The target was an AsnC family transcriptional regulator from Haematobacter.

Target sequence: MRCIFVQLRCTPGKTYAVADAIYDREVVSELYSTSGEWDLLAKIYIPEEEDTGRWLADNLFDIADIQRSLTTMTFKAF

Starting antibody Fv, numbered sequentially along each chain: VH: QVQLQQPGTELVKPGASVKLSCKASGYIYYLDRIHWVKQRPGQGLEWIGHIKLYDGKTNYNEKFKRMATLTVDKSSSTAYMQLSSLTSEDSAVYYCARLDTRGIPRIHYWGQGTSVTVSS VL: EIQMTQTTSSLSASLGDRVTISCRASQDISYRLNWYQQKPDGTVKLLIYYTSLLQSGVPSRFSGSGSGTDYSLTISNLEQEDIATYFCQQSYNGLTTFGGGTKLEIK

Predicted complex (target, then binder):
Amino acid sequence: MRCIFVQLRCTPGKTYAVADAIYDREVVSELYSTSGEWDLLAKIYIPEEEDTGRWLADNLFDIADIQRSLTTMTFKAF
Amino acid sequence: QVQLQQPGTELVKPGASVKLSCKASGYIYYLDRIHWVKQRPGQGLEWIGHIKLYDGKTNYNEKFKRMATLTVDKSSSTAYMQLSSLTSEDSAVYYCARLDTRGIPRIHYWGQGTSVTVSS
Amino acid sequence: EIQMTQTTSSLSASLGDRVTISCRASQDISYRLNWYQQKPDGTVKLLIYYTSLLQSGVPSRFSGSGSGTDYSLTISNLEQEDIATYFCQQSYNGLTTFGGGTKLEIK
Repeated sequence: MRCIFVQLRCTPGKTYAVADAIYDREVVSELYSTSGEWDLLAKIYIPEEEDTGRWLADNLFDIADIQRSLTTMTFKAF
Repeated sequence: QVQLQQPGTELVKPGASVKLSCKASGYIYYLDRIHWVKQRPGQGLEWIGHIKLYDGKTNYNEKFKRMATLTVDKSSSTAYMQLSSLTSEDSAVYYCARLDTRGIPRIHYWGQGTSVTVSS
Repeated sequence: EIQMTQTTSSLSASLGDRVTISCRASQDISYRLNWYQQKPDGTVKLLIYYTSLLQSGVPSRFSGSGSGTDYSLTISNLEQEDIATYFCQQSYNGLTTFGGGTKLEIK
């Protein structure tokens, strides 16, 4: 499993609905609402053989009311 | 400690309704869901649906939509399932189950089940 | 609805054996596959989630693998306490279904 972090900007007033939809996808290990320019922070484990961009498009980014995203790849966990 | 409390047995006549309870312990998180699962004697597990504890939003297996109704009482942390127009095919153990949300959400905490017997 | 098929309904094995239980989905479920153990007394326990992640407190002789439509549970070094029925469960897209179960017996 490859660990990545995704920050999401949601349509104003829709953050909790987006969080609910993400949760039902059962793809995130941790999900937080956040302050600042991003509304949600998701910790995601992706199978090693999967392409990250395609996996996110197929499993996360088709959810309504996601306006922007920022994906942070990780290398070593300490 | 997460625990789910269910009554042990219910005896019901054909054509009647029954309302099963599932009392959850611990803090109710916004994303918490209670799942309901049917198991007939000697048979497998059959998913009925789930309900969000915080706001009562439901999601049903189409097979059960016309006979099962899920509700929640947030103040008592109790989920309910009403089964209507019961027949002998509805005699089963009915489990409630709750997600473990530490990590990827998954059904982890199970009640002991309520044995429902429909007999004439 | 996504159908989950466990083609082996019953399996006999000896203590110390390695056994593999298979589960097939009617469509790609993208790793949203969990494994449950049900003891004869009716007690249900989560073993494996997200295809291969071991639930806390579950012995490491249990392992899971698979992708797409084909998934498996492996029990190595079979013990007496492993007598149970094993169910796969898909949780793709907020709707879930269980496989029919595989009953494991010790010879």

All structures and effects of sequence changes described here were inferred from computational predictions, not measured.

## Round 1

Heavy-chain Tyr30Val/Pro105Val with light-chain Gly94Gln left a predicted binder about as good as the starting design, which remained the reference. In a shifted pose, Val30 reached target Tyr16, and position 105 moved from target Tyr23 to Glu30. Gln94 lost the glycine's backbone hydrogen bond to target Asp24, perhaps offsetting the new packing.

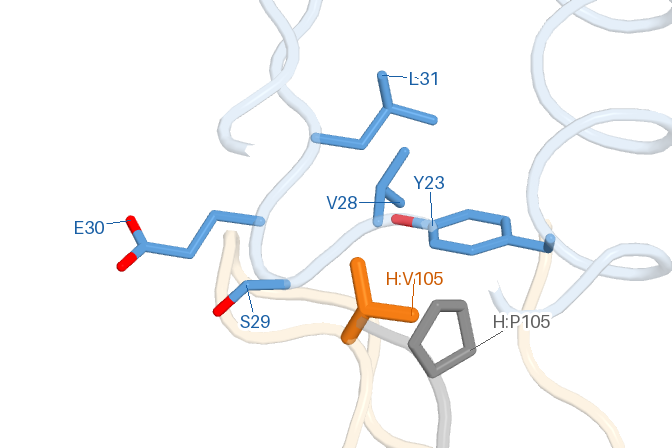
Heavy-chain Pro105Val near target Tyr23 and Glu30, with the old side chain gray, the new one orange and target residues blue. Each close-up shows one of several predicted models, with close polar atoms joined by dashes; the text counts only contacts that most of the models share.

## Round 2

In predicted binding, heavy-chain Leu99Ser/Ile104Pro with light-chain Ile29Val was a large step backward and was discarded. Leu99 had packed against target Tyr23 and Ile104 against target Ser29, while light-chain Ile29 had no stable contact. The variant could not be placed reliably, leaving the cause unresolved.

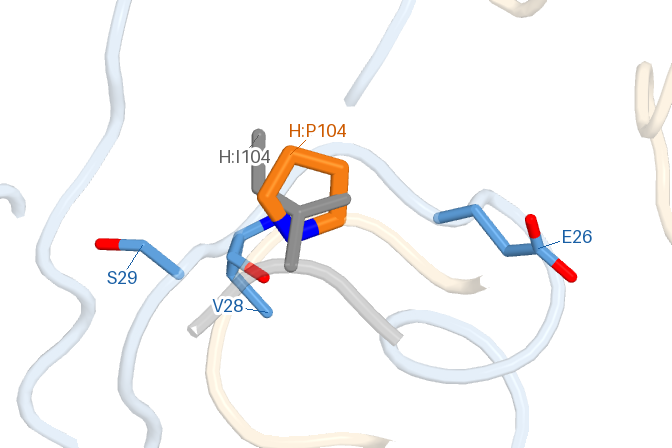
Heavy-chain Ile104Pro beside target Glu26, Val28 and Ser29.

## Round 3

Calculations indicated that heavy-chain Ile104Leu was roughly neutral toward complex formation, so the reference stood. This CDR-H3 residue kept its contact with target Ser29 and added Val27, suggesting that either hydrophobic shape fitted.

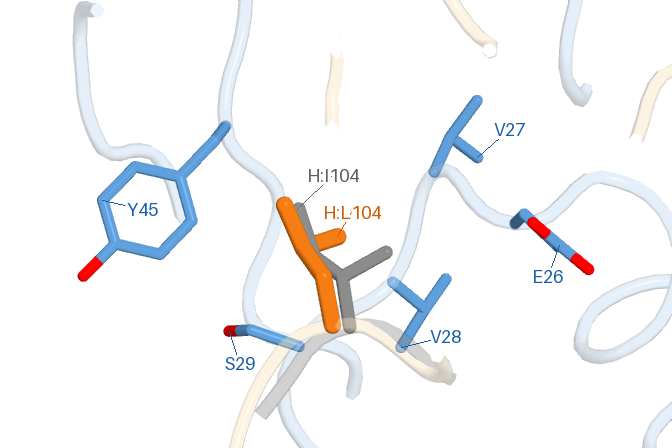
Heavy-chain Ile104Leu beside target Val27 and Ser29.

## Round 4

With heavy-chain Arg33Phe/Lys52Asn and light-chain Ser30Tyr, estimated affinity was close to that of the reference, which was retained. The heavy chain lost salt bridges to target Asp24 and Asp20, but Phe33 still packed on target Tyr23 and Asn52 hydrogen-bonded to it. Light-chain Tyr30 traded a hydrogen bond to target Asn59 for packing on Asp58. New heavy-chain contacts with target Glu26 and Val28 may have compensated.

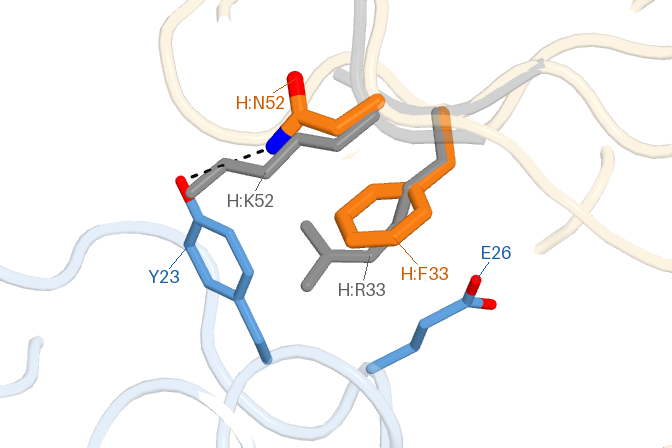
Heavy-chain Arg33Phe/Lys52Asn near target Tyr23 and Glu26.

## Round 5

Following heavy-chain Lys57Gln/Thr101Trp and light-chain Arg32Asp, the binder was predicted to bind far less tightly and was dropped. No dependable pose emerged. Lys57 had paired with target Asp20, and Thr101 had only grazed the target. Light-chain Arg32 had hydrogen-bonded to target Asn59 and the Arg25 backbone; an aspartate could not donate those bonds and might have been repelled by nearby target Glu26.

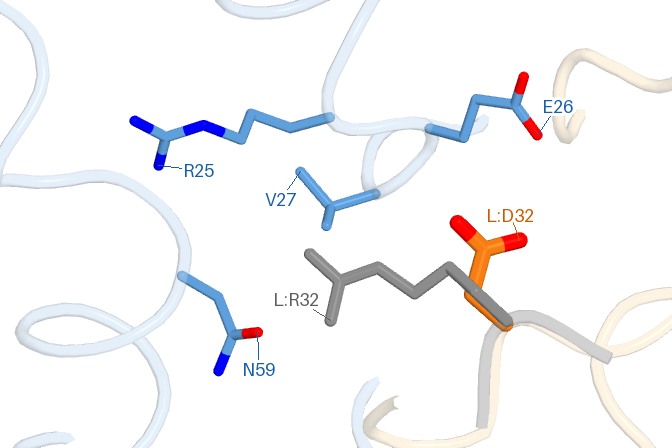
Light-chain Arg32Asp near target Arg25, Glu26 and Asn59.

## Round 6

Heavy-chain Lys57Arg/Pro105Asn with light-chain Tyr50Glu gave a much weaker predicted binder, and was rejected. The original residues had contacted target Asp20, Tyr23 and Met1, respectively. The new pose was uncertain, although a carboxylate in place of the ring against Met1 was plausibly unfavorable.

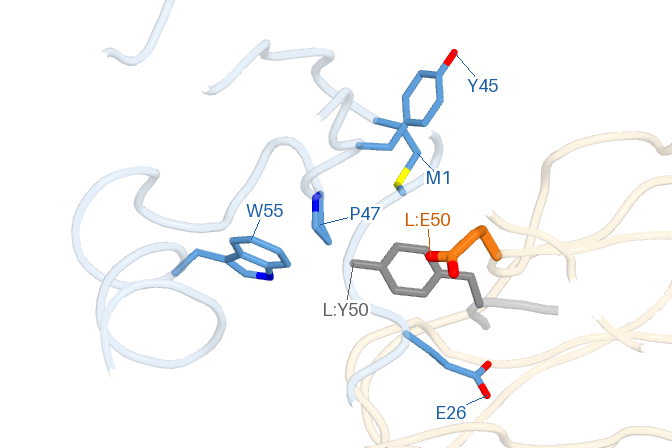
Light-chain Tyr50Glu near target Met1, Pro47 and Trp55.

## Round 7

In modelled binding, heavy-chain Tyr30Leu with light-chain Tyr50Phe/Gly94Ala was a step backward and was not kept. Heavy-chain Tyr30 had made no stable contact, whereas light-chain Tyr50 had touched target Met1 and Gly94 had bonded to the target Asp24 backbone. Without a reliable pose, the contacts did not explain the decline.

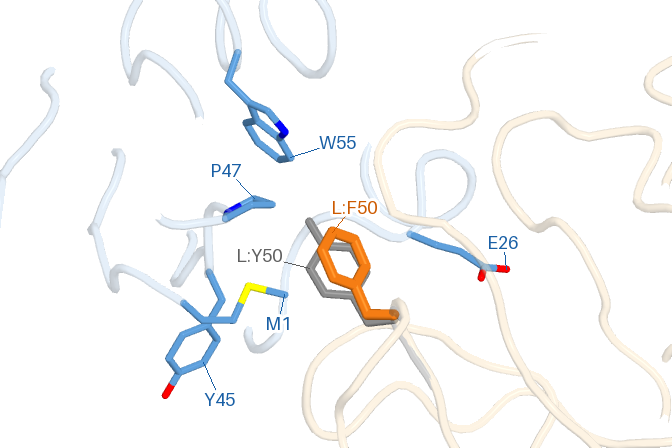
Light-chain Tyr50Phe near target Met1, Pro47 and Trp55.

## Round 8

Heavy-chain Lys52Gly/Lys57Gly with light-chain Ser91Thr was calculated to be about neutral, leaving the reference unchanged. Both CDR-H2 salt bridges to target Asp20 disappeared, as did the Ser91 hydrogen bond to target Glu26, while heavy-chain Pro105 gained target Val28. The lysines therefore appeared dispensable in this design.

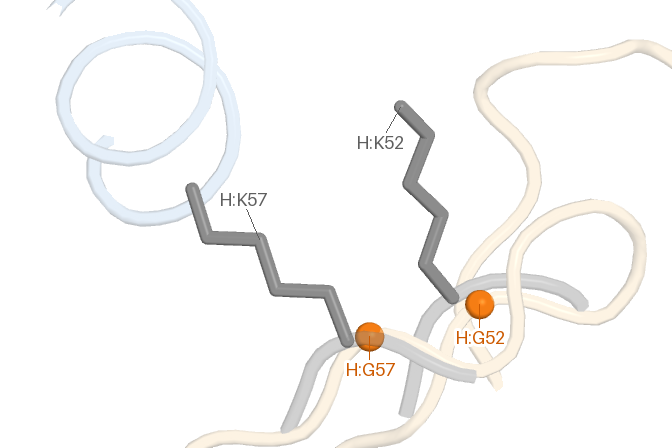
Heavy-chain Lys52Gly/Lys57Gly, with no target residue close enough to be drawn.

## Round 9

The heavy-chain Pro105His variant had a higher estimated affinity and became the reference. Proline had packed on target Tyr23, whereas histidine only brushed target Glu26, Val28 and Ser29. The pose shifted, bringing heavy-chain Tyr30 into a hydrogen bond with target Asp20 and heavy-chain Leu31 against target Ala19. The benefit thus seemed indirect, arising from a better seating of CDR-H1 on this helix.

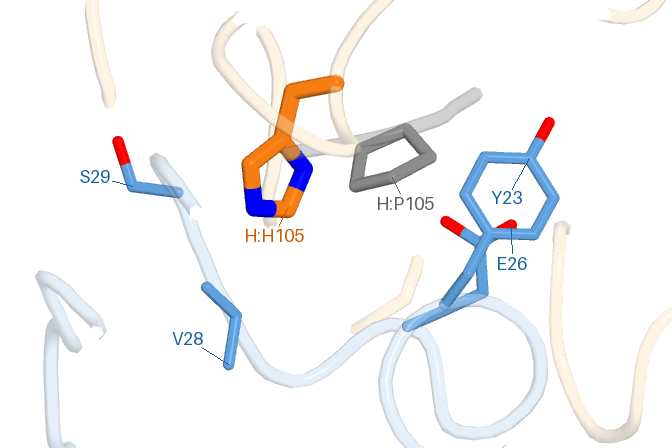
Heavy-chain Pro105His among target Tyr23, Glu26, Val28 and Ser29.

## Round 10

After heavy-chain Arg33Lys/Thr101Pro and light-chain Ser91Thr, binding was expected to be less tight, and the reference was kept. Arg33 had bridged target Asp20 and Asp24 and packed on Tyr23; lysine, lacking the broad guanidinium group, held only Asp24. Position 101 stayed out of contact. Thr91 turned packing on target Glu26 into a hydrogen bond, apparently too little to offset further heavy-chain losses at Tyr30 and Leu99.

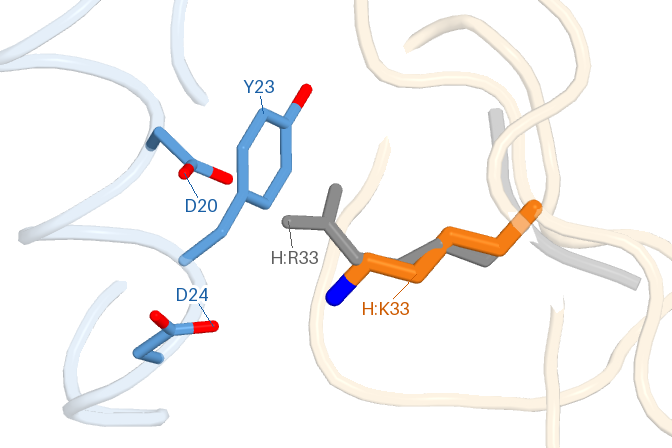
Heavy-chain Arg33Lys facing target Asp20, Tyr23 and Asp24.

## Round 11

Heavy-chain Thr101Arg/Arg102Ala with light-chain Tyr50Phe produced a stronger predicted binder, which became the reference. Position 101, previously out of contact, formed a salt bridge with target Glu26, and position 102 moved from target Tyr32 to Tyr23. Phe50 kept target Met1 and exchanged Tyr45 for Pro47 and Trp55, a nonpolar setting suited to a ring without a hydroxyl. No change could be credited alone, particularly as Tyr50Phe had also featured in round 7.

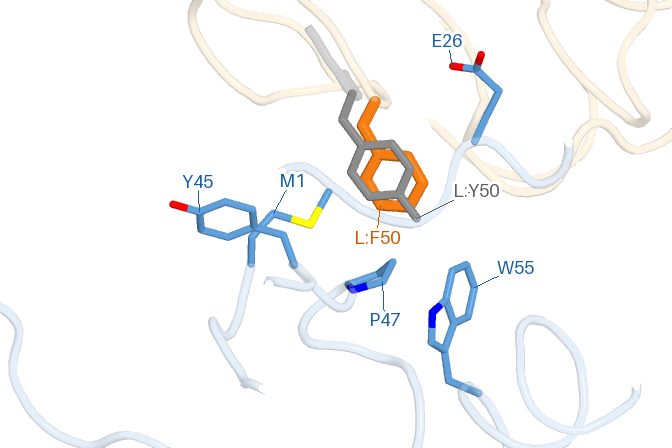
Light-chain Tyr50Phe near target Met1, Tyr45, Pro47 and Trp55.

## Round 12

In predicted binding, heavy-chain Tyr29Phe/Leu31Phe/Ile104Thr was neither a clear gain nor a loss, and was not adopted. Phe29 came marginally into contact with target Tyr23, and Phe31 matched leucine's packing on target Ala19, Asp20 and Tyr23. Position 104 left target Tyr32 to pack on Tyr23 and Asp24 and hydrogen-bond to Glu26, while heavy-chain Arg33 lost its Tyr23 contact.

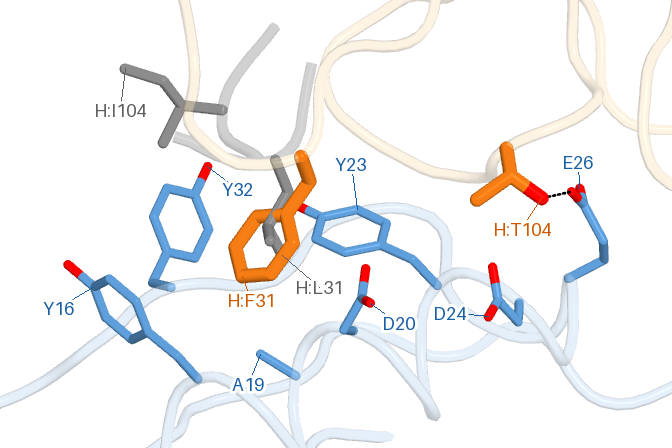
Heavy-chain Leu31Phe/Ile104Thr along target Ala19, Asp20, Tyr23, Asp24 and Glu26.

## Round 13

Calculations indicated that heavy-chain Leu99Ala/Asp100Asn/Ile104Thr favored complex formation, and all three changes were carried forward. Position 99 remained out of contact, and position 100 released target Tyr23. In place of isoleucine's packing on target Tyr32, Thr104 used its hydroxyl and backbone to hydrogen-bond with target Tyr23, Asp24 and Glu26. Heavy-chain His105 also bonded to Glu26, while light-chain Ser91 lost that bond. Given round 12, threonine may have needed a smaller residue at 99 or less negative charge at 100.

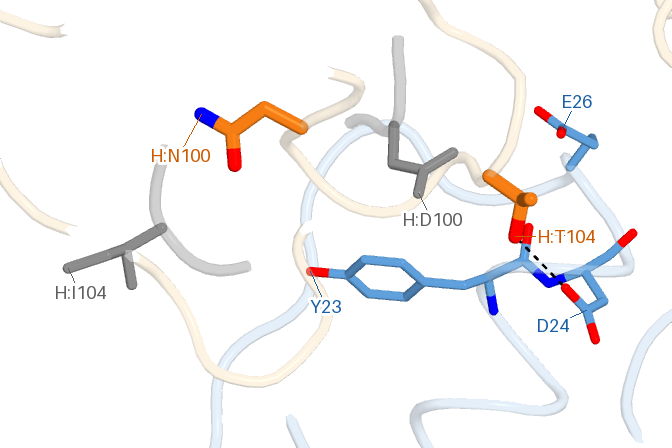
Heavy-chain Ile104Thr/Asp100Asn near target Tyr23, Asp24 and Glu26.

## Round 14

With heavy-chain Lys52His and light-chain Arg32Gln/Ser91Lys, estimated affinity was far lower, and the reference stood. No trustworthy pose remained. Lys52 had paired with target Asp20, Ser91 had packed on target Glu26, and Arg32 had engaged target Arg25, Glu26 and Asn59. As in round 5, losing Arg32 was a plausible but unisolated cause.

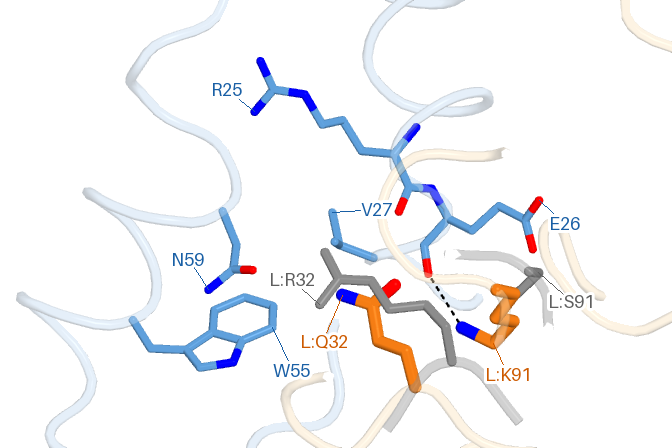
Light-chain Arg32Gln/Ser91Lys near target Arg25, Glu26 and Asn59.

## Round 15

Following heavy-chain Ala102Met/Thr104Leu/His105Tyr, the binder was predicted to bind less tightly and was set aside. Met102 kept target Glu30 but lost Val28. Leu104 packed along target Glu26 to Ser29, and Tyr105 on target Tyr23 and Glu26, replacing the hydrogen bonds from both positions. Heavy-chain Leu31 and Arg33 also lost hold of target Asp20. Added bulk seemed a poor substitute for the polar network.

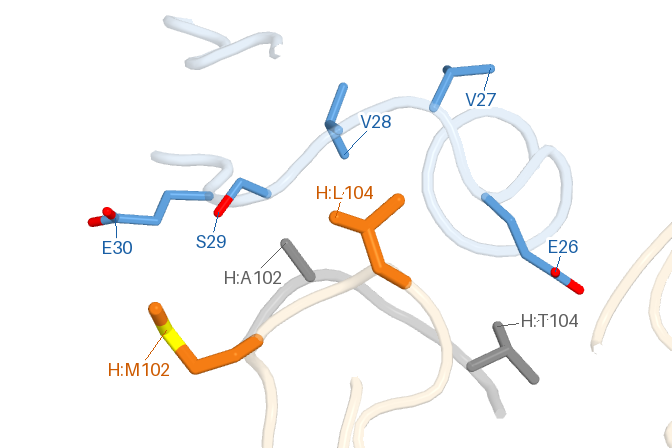
Heavy-chain Thr104Leu/Ala102Met beside target Glu26, Val28, Ser29 and Glu30.

## Round 16

Heavy-chain Ala102Leu/Arg106Gly with light-chain Ser91Lys left a weaker predicted binder and was not retained. Position 102 moved from target Val28 and Glu30 to Tyr32, and Gly106 lost arginine's hydrogen bond to the target Ser29 backbone. Lys91 added a salt bridge to its packing on target Glu26, but heavy-chain Thr104 lost its backbone partners at target Tyr23 and Asp24, suggesting that CDR-H3 had been displaced.

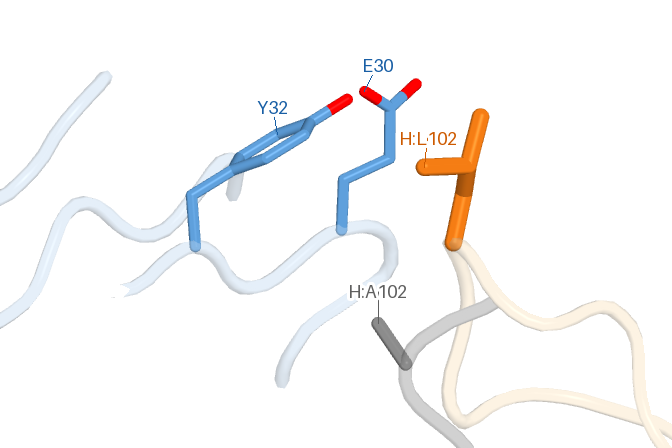
Heavy-chain Ala102Leu near target Glu30 and Tyr32.

## Final design and target preferences

The best design came from round 13 and was predicted to bind far better than the start, with a confidently modelled interface. It carried heavy-chain Leu99Ala/Asp100Asn/Thr101Arg/Arg102Ala/Ile104Thr/Pro105His and light-chain Tyr50Phe.

Final sequence: VH: QVQLQQPGTELVKPGASVKLSCKASGYIYYLDRIHWVKQRPGQGLEWIGHIKLYDGKTNYNEKFKRMATLTVDKSSSTAYMQLSSLTSEDSAVYYCARANRAGTHRIHYWGQGTSVTVSS VL: EIQMTQTTSSLSASLGDRVTISCRASQDISYRLNWYQQKPDGTVKLLIYFTSLLQSGVPSRFSGSGSGTDYSLTISNLEQEDIATYFCQQSYNGLTTFGGGTKLEIK

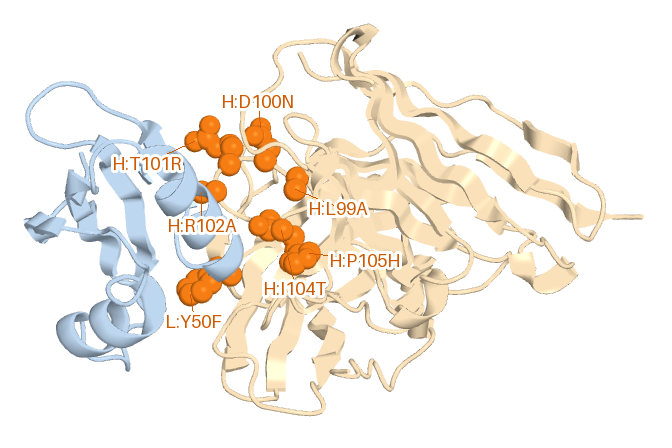
The final complex, with the target pale blue, the binder pale orange and side chains that differ from the start as orange spheres.

The predictions favored hydrogen-bond donors against target Tyr23, Asp24 and Glu26, supplied by heavy-chain Thr104 and His105, with a small residue at 102 against target Val28 and Glu30. Heavy-chain Arg106 bonded to the target Ser29 backbone. On the target helix, heavy-chain position 31 suited leucine or phenylalanine, and Arg33 spanned target Asp20 and Asp24; the CDR-H2 lysines seemed less important.

In the light chain, the models favored the aromatic rings of Tyr31 and Phe50 against target Pro47 and Trp55, and Arg32 reaching target Asn59 and the Arg25 backbone. They argued against replacing that arginine, placing an acid at light-chain 50, enlarging heavy-chain Ala102, or trading the final CDR-H3 hydrogen bonds for hydrophobic bulk, although each of these was tested only alongside other changes.